A glycine sits in a loop on the surface of this target, with no side chain to shield its backbone. Around it lie charged residues and a hydrophobic patch of methionine, cysteine and phenylalanine. The protein is a MarR-family DNA-binding transcriptional regulator from Eubacteriales, and its partner here is a 63-residue minibinder. Every structure below is computed, and every verdict on binding is a prediction drawn from a modelled interface, not a measurement.

Target sequence: MKQYYLQQILSTIFFISNKIQTKGDELDERLTVRQWMTLLSIIHLPENNVSYSQIANIMGCSKQNAKKLVSVLERKGMVMISKNKFDNRAVNIEIVENCRSFLQRYYEKGNEQLKQMFKDFDEEELKILWSLLKKFATFDGSQWIGFDEKVPIDKRKEEER

Starting binder: PTYEDLFQALAERVREYLDHGKVEPAENNATFMVETFSEMGALSRAQAIRMARRLAKIIRDAQ

Here is the predicted structure of the unmutated complex.
């Protein structure tokens, strides 16, 4: 019975990840879910110190995959890549400032969809699910930081409060 | 903000991209930001088409 649950949980996580991406890619034709998650990762990292390795860690993907995602976003005019001021062989990645209002609107639309996805869950169920997913995310002993802290997407909206 | 305020802000971003040889990012940023302003109601459909043409001309003239 324990082996059954391990196999079912693994296959179910794979299915849910694909389903969320398929449904989430319908939210706005200008961004995929993976592209959005990449932008969110950049927003959550310290300004002037955003590298491919840090993005890869948050995303749970290879550095090569992170470079590919960032390259697509640069071509879209949503991120800028520059030389790191302290090490000119390293890069720094940042959000193009005029994009923040679009990203805020995308985030707000996505939150409405997220509420619908979890409409049948109560707060206790959400706490348990999050705790168990966090425990599983570090199965190989690695540290996963994730998106624990709130970071404003559009600073102008934060200032209006 | 006025139509002209929005145009000048986008044009400044476009020129910054072009100063660094970034033609494709300039085109894409201009297009998606004009679309965003239209969706927000900051530009009418006619204004968005006109603004997109003006920004495209800046890019063409720089090449």
């Amino acid at each position: 019975m324990k082996q059954y649950y391990l196999q079912q949980i693994l296959s179910t996580i794979f299915f849910i990840s694909n389903k969320i991406q398929t449904k989430g890619d319908e939210l706005d034709e200008r961004l995929t879910v993976r592209q959005w998650m990449t932008l969110l990762s950049i927003i959550h990292l310290p300004e002037n110190n955003v590298s491919y390795s840090q993005i890869a860690n948050i995303m749970g993907c290879s550095k090569q995959n992170a470079k590919k995602l960032v390259s697509v976003l640069e071509r879209k005019g949503m991120v800028m890549i520059s030389k790191n001021k302290f090490d000119n062989r390293a890069v720094n990645i940042e959000i193009v400032e005029n994009c923040r209002s679009f990203l805020q609107r995308y985030y707000e639309k996505g939150n409405e969809q997220l509420k619908q996805m979890f409409k049948d869950f109560d707060e206790e169920e959400l706490k348990i699910l999050w705790s168990l997913l966090k425990k599983f995310a570090t199965f190989d002993g690695s540290q996963w930081i994730g998106f624990d802290e709130k970071v404003p997407i559009d600073k102008r909206k934060e200032e209006e409060r | 903000p006025t139509y002209e305020d929005l145009f000048q802000a986008l044009a400044e971003r476009v020129r910054e991209y072009l100063d660094h040889g970034k033609v494709e990012p300039a085109e894409n940023n201009a297009t998606f930001m004009v679309e965003t302003f239209s969706e927000m109601g900051a530009l009418s459909r006619a204004q968005a088409i006109r603004m997109a043409r003006r920004l495209a001309k800046i890019i063409r003239d720089a090449q």

The binder meets the site with two helices and the loop between them. Each round mutates the reference, meaning the best design so far, and compares the variant with it.

## Round 1: P25→S

Does P25→S, in the binder's second helix, favour or disfavour binding?

Prediction: It disfavours binding. P25 only grazes the target's E74, R75 and G77, yet the serine variant cannot be placed reliably. Proline's rigidity may help shape the start of this helix.

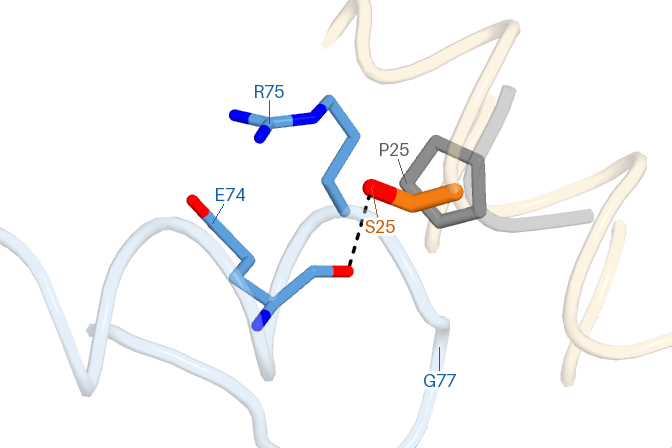
P25→S beside target E74, R75 and G77, with the old side chain gray, the new one orange and target residues blue. Here and below, any dashes link polar atoms that lie close in one sampled model; the description keeps to bonds found in a majority of the models.

## Round 2: R13→W/F32→W

Does the binder bind better with R13→W/F32→W?

Prediction: No, far worse. In the reference, R13 on the first helix rests against target V96, while F32 on the second meets the target's M78, C99 and F102. The variant has no dependable pose. Excess bulk is a plausible cause, but this round cannot separate the two tryptophans.

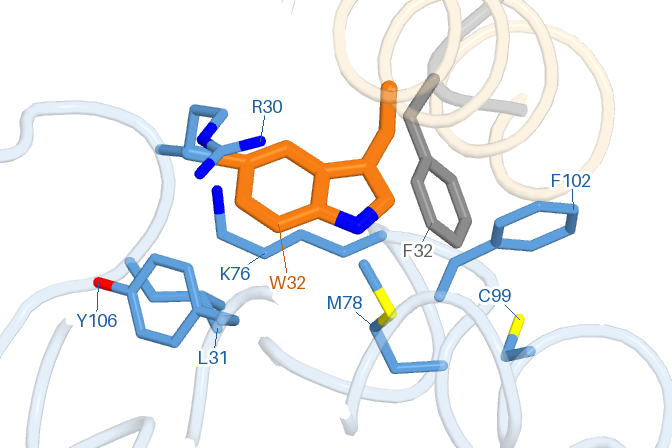
F32→W among target residues including M78, C99 and F102.

## Round 3: E16→R

If the reference acquires E16→R, which way does binding move?

Prediction: Downward, most likely. E16, on the binder's first helix, has no steady partner, and the variant's placement is uncertain, so contacts explain little. One possibility is repulsion from the binder's own R13, a helical turn away.

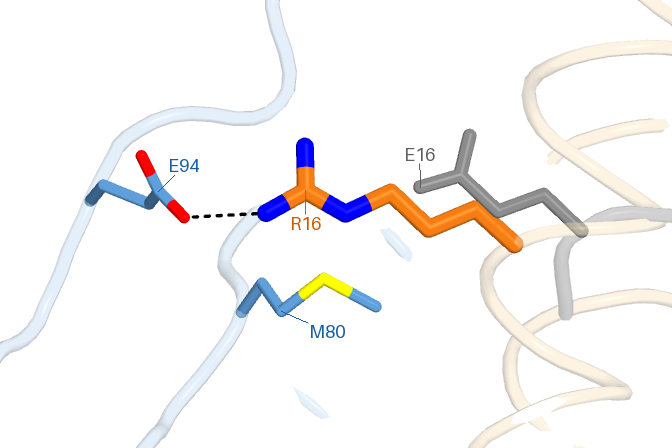
E16→R with target M80 and E94.

## Round 4: E24→W

Might the E24→W variant bind more poorly?

Prediction: Yes, much poorer binding is expected. E24, early in the second helix, lies against target R75, and with tryptophan no convincing complex emerges. An acidic side chain probably suits that positive neighbour better than a large ring does.

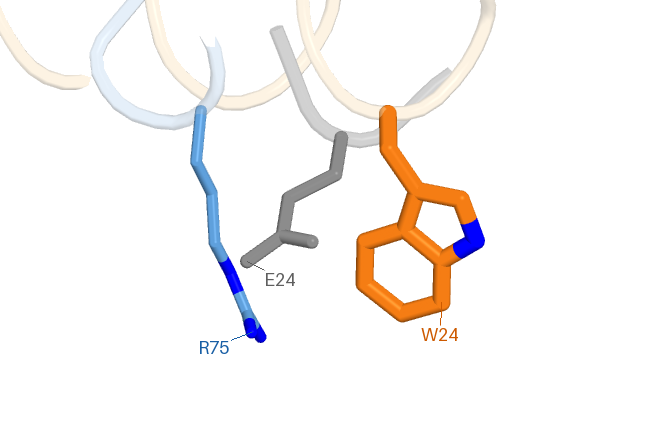
E24→W next to target R75.

## Round 5: R13→L/Y17→D

Is binding favoured or disfavoured by R13→L/Y17→D?

Prediction: It is strongly disfavoured. Binder R13 touches target V96, and Y17, also on the first helix, hydrogen-bonds to the backbone of target G77, the loop glycine. The variant finds no clear position. Aspartate may be too short to replace tyrosine, though either mutation could be responsible.

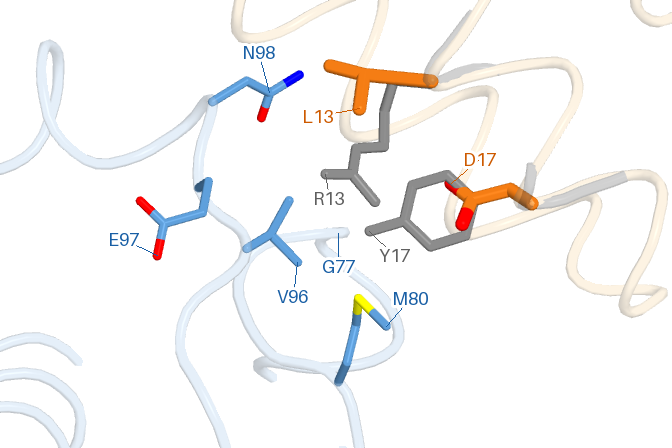
R13→L/Y17→D laid onto the reference pose, near target G77, M80, V96 and N98.

## Round 6: E12→K/R13→V

Does E12→K/R13→V make for better binding?

Prediction: Yes, far better, and this variant becomes the reference. Binder position 12 has no steady contact before or after. V13 keeps arginine's contact with target V96 and adds N98. Nearby, binder E16 now meets target M80, while binder Y17 settles against target G77 and hydrogen-bonds to the backbone of V79. A compact valine may let the first helix sit closer, but the credit belongs to the pair.

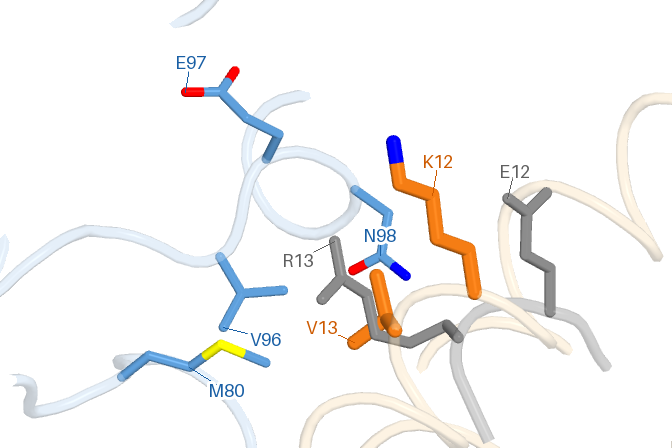
E12→K/R13→V with target M80, V96, E97 and N98.

## Round 7: L10→Y

Where does binding go if the reference takes on L10→Y?

Prediction: Sharply downward, most likely. At this first-helix position, leucine and tyrosine both lean on target N98, so the contacts do not account for the drop. The larger ring may crowd the helix.

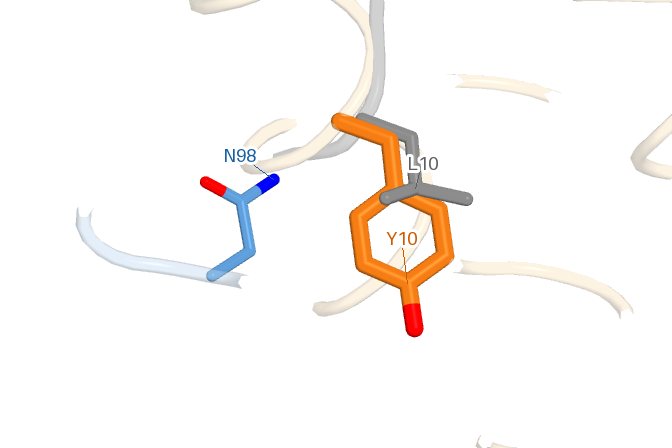
L10→Y beside target N98.

## Round 8: E39→K

Should we expect poorer binding from E39→K?

Prediction: Yes, it should be poorer. E39, on the second helix, forms a salt bridge with target R30, and lysine puts a like charge there instead. Binder T36 and the backbone of F32 gain hydrogen bonds to that arginine, apparently too little to compensate.

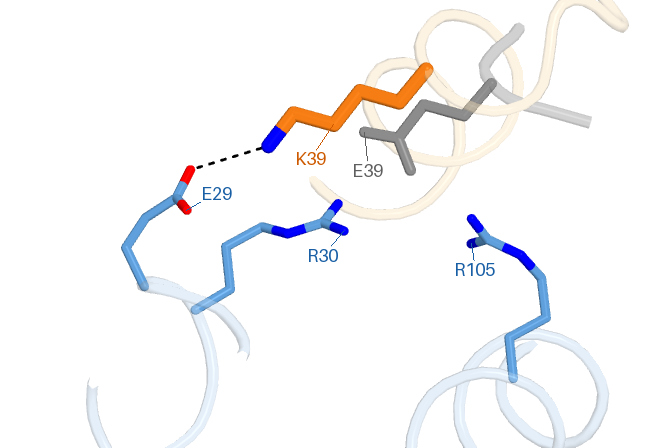
E39→K with target E29, R30 and R105.

## Round 9: F32→L

Does F32→L work for or against binding?

Prediction: It favours binding, and the mutation is carried forward. Binder F32 presses against target R30, M78, C99 and F102, whereas leucine keeps just M78 and F102. A longer contact list need not mean a better fit: the smaller hydrophobic side chain may sit more comfortably in this patch.

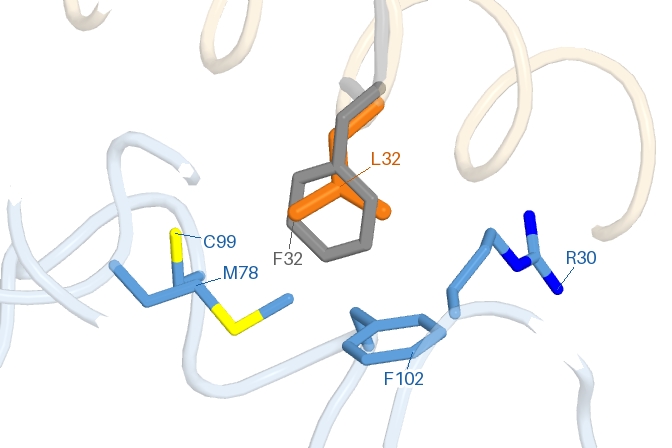
F32→L against target R30, M78, C99 and F102.

## Round 10: L32→W

Does the binder hold the target better with L32→W?

Prediction: No, far worse. Tryptophan retains leucine's contacts with target M78 and F102, adds C99 and hydrogen-bonds to the backbone of K76. Those gains do not explain the result. With leucine ahead of phenylalanine too, limited room is a reasonable inference.

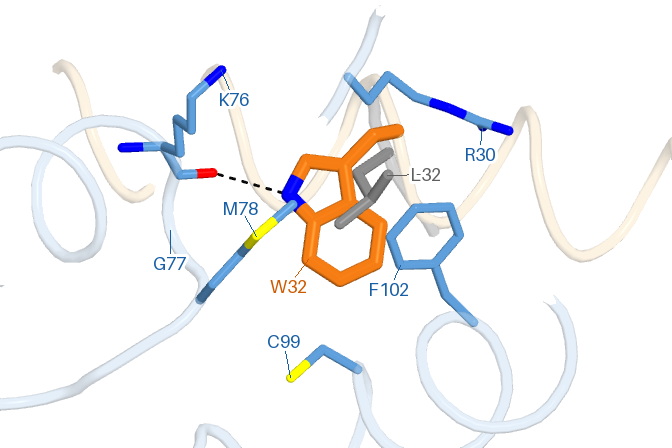
L32→W with target residues including K76, M78, C99 and F102.

## Round 11: N28→L

Suppose the reference gains N28→L: which way does binding shift?

Prediction: Steeply downward, most likely. N28, on the second helix, hydrogen-bonds to the backbone of target R75 and rests on K76. Leucine is similar in size but its side chain cannot make that bond, which may be why the variant lacks a reliable pose.

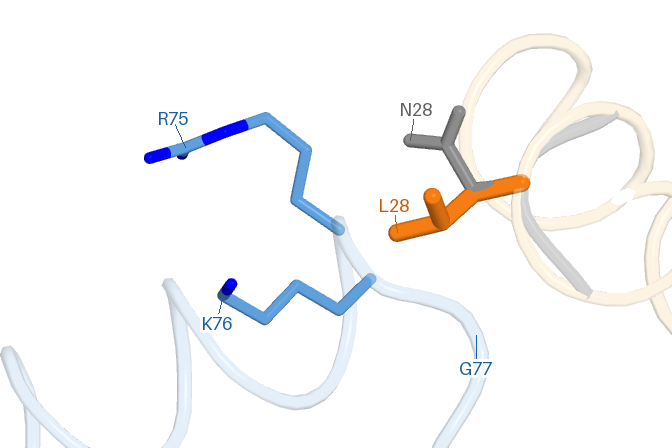
N28→L laid onto the reference pose, beside target R75, K76 and G77.

## Round 12: E16→R

Might E16→R weaken binding in the current reference?

Prediction: No, it should bind better, and the variant becomes the reference. Arginine keeps glutamate's contact with target M80 and adds a salt bridge to target E94. The same mutation loses in round 3, before E12→K, R13→V and F32→L are present. Perhaps removing the neighbouring R13, or reseating the helix, lets the new arginine reach its partner.

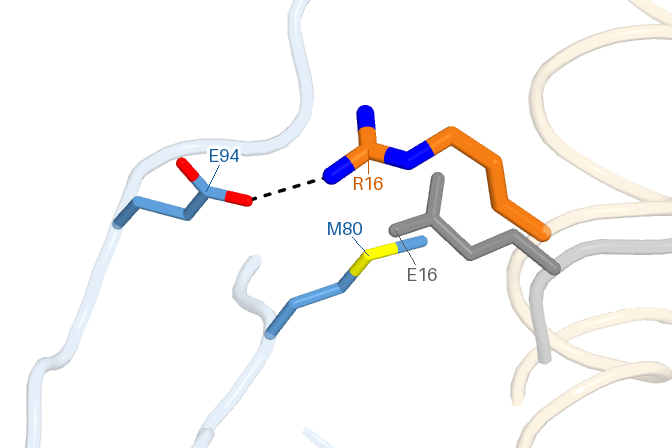
E16→R alongside target M80 and E94.

## Round 13: V13→S

Does V13→S favour or disfavour binding?

Prediction: It does neither, so valine stays. Serine trades packing against target V96 and N98 for a hydrogen bond to N98. The exchange appears even, suggesting that compactness matters more here than hydrophobicity.

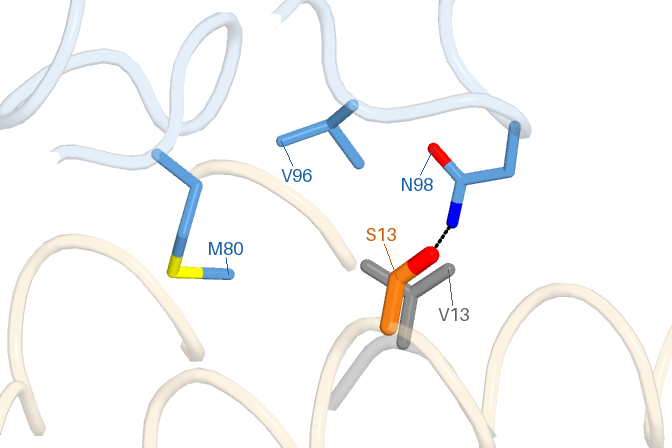
V13→S near target M80, V96 and N98.

## Round 14: E39→Q

Is binding better with E39→Q?

Prediction: No, worse. Glutamine gives up the salt bridge to target R30 and only brushes R30 and R105, although binder L32 picks up a contact with R30. Since glutamine has nearly glutamate's shape, the missing charge is the likely cause.

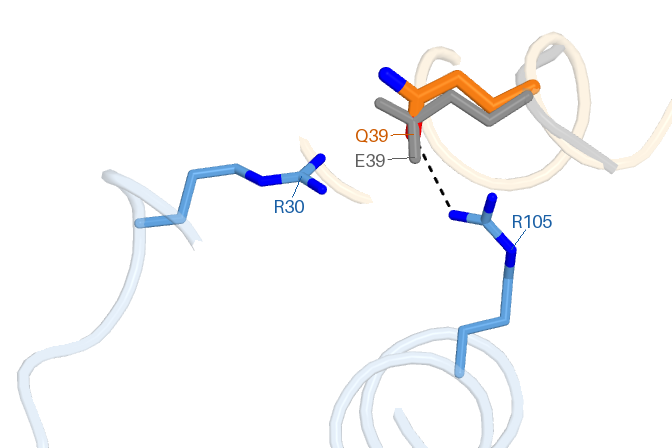
E39→Q with target R30 and R105.

## Round 15: L10→T

With L10→T added to the reference, where does binding head?

Prediction: Upward, most likely, and threonine is kept. In this reference L10 only skims target N98, and T10 does the same, so the contacts leave the gain unexplained. A smaller, more polar residue may suit the edge of the interface.

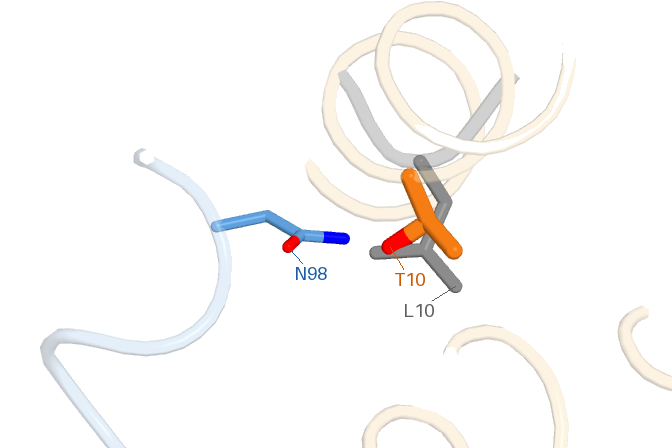
L10→T beside target N98.

## Round 16: E39→P

Is the E39→P variant likely to bind more poorly?

Prediction: Yes, poorer binding is expected. Proline loses the salt bridge to target R30 and scarcely reaches R105. Binder L32 gains contact with target R30, but binder M40 loses target S101. Besides removing the charge, proline may distort the helix.

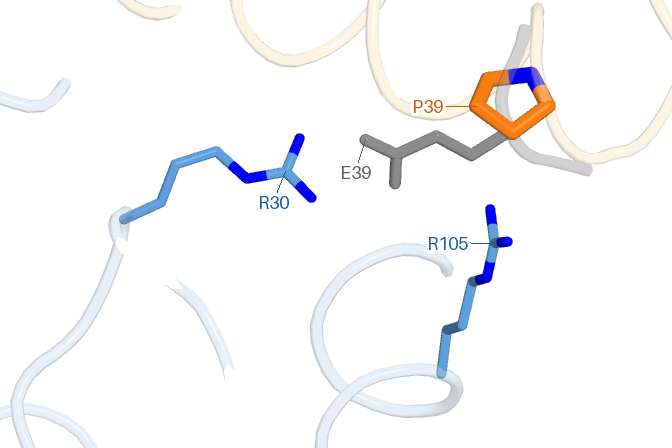
E39→P near target R30 and R105.

## Round 17: K22→Y

Does K22→Y help or hinder binding?

Prediction: It hinders binding. K22, in the binder's connecting loop, makes a salt bridge with target E74. Tyrosine has only glancing contact with that glutamate, and probably suffers from having no positive charge to offer.

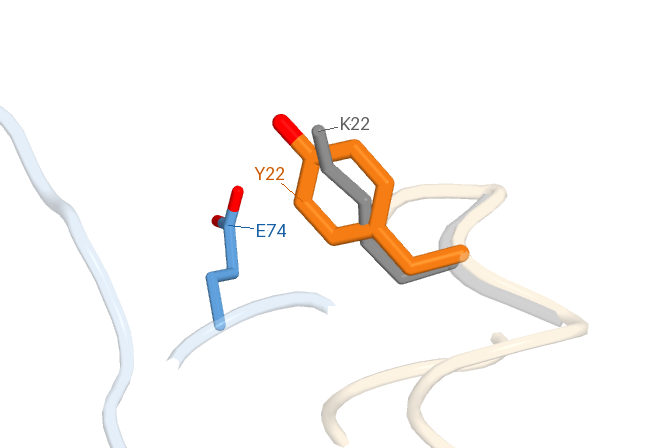
K22→Y next to target E74.

## Round 18: K22→R

Does the binder bind better with K22→R?

Prediction: No, about the same, and lysine remains. Arginine preserves the salt bridge to target E74. Taken with the tyrosine result, this suggests that the position needs a positive charge and accepts either carrier.

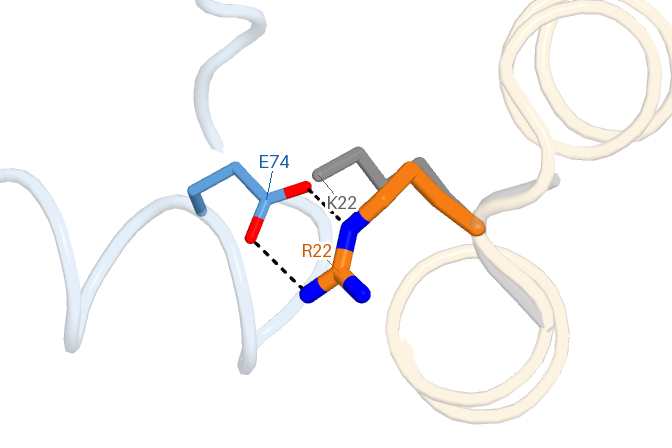
K22→R next to target E74.

## Round 19: N29→I

If N29→I enters the reference, which direction does binding take?

Prediction: Far downward, most likely. N29, on the second helix, sits against target G77 and hydrogen-bonds to both its backbone and target N98. Isoleucine touches target G77 and V96 but makes neither bond. The backbones of binder A9 and E39 gain hydrogen bonds to target N98 and R105 respectively, while binder M40 loses target S101. These new bonds seem a poor substitute for asparagine's link across the site.

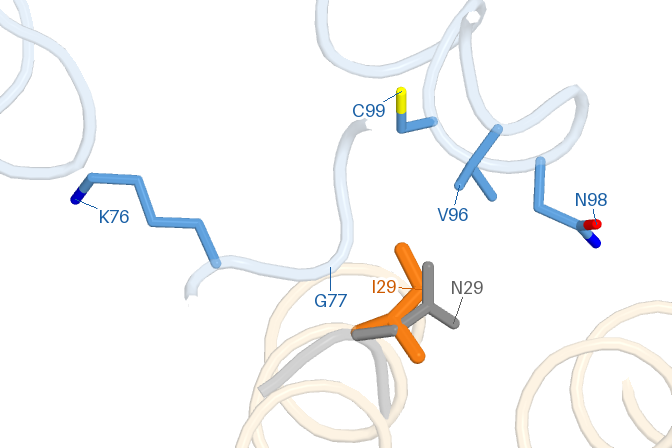
N29→I among target residues including G77, V96 and N98.

## What the target wants

The best design in the series is the round 15 variant, which carries L10→T/E12→K/R13→V/E16→R/F32→L. It is predicted to bind far better than the start, and its interface is modelled with confidence.

Final binder: PTYEDLFQATAKVVRRYLDHGKVEPAENNATLMVETFSEMGALSRAQAIRMARRLAKIIRDAQ

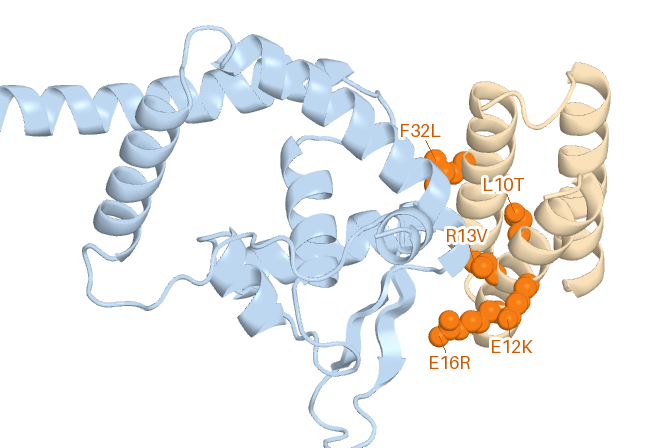
The whole final complex, with the target pale blue, the binder pale orange and side chains that differ from the start as orange spheres.

At the target's glycine loop, the predictions favour side chains that hydrogen-bond to exposed backbone. Binder N28 reaches target R75, and N29 links target G77 with N98. Binder Y17 bonds to the backbone of target V79, although it is never mutated alone. Beside them, binder E24 and P25 rest on target R75 and are worth keeping.

Around that centre, the predictions favour complementary charges: lysine or arginine at binder position 22 for target E74, glutamate at 39 for target R30, and arginine at 16 for target E94, the last only in the later background that includes V13. Binder E35 also pairs with R30, and binder M33, T36 and M40 lie along the target helix running from N98 to R105, but their roles are untested.

Elsewhere, modest size does best in the models: leucine at binder position 32 against target M78 and F102, valine or serine at 13, and threonine at 10. The changes to avoid are large aromatics at binder positions 10, 24 and 32, hydrophobic replacements for N28 or N29, and anything that removes the charge at 22 or 39.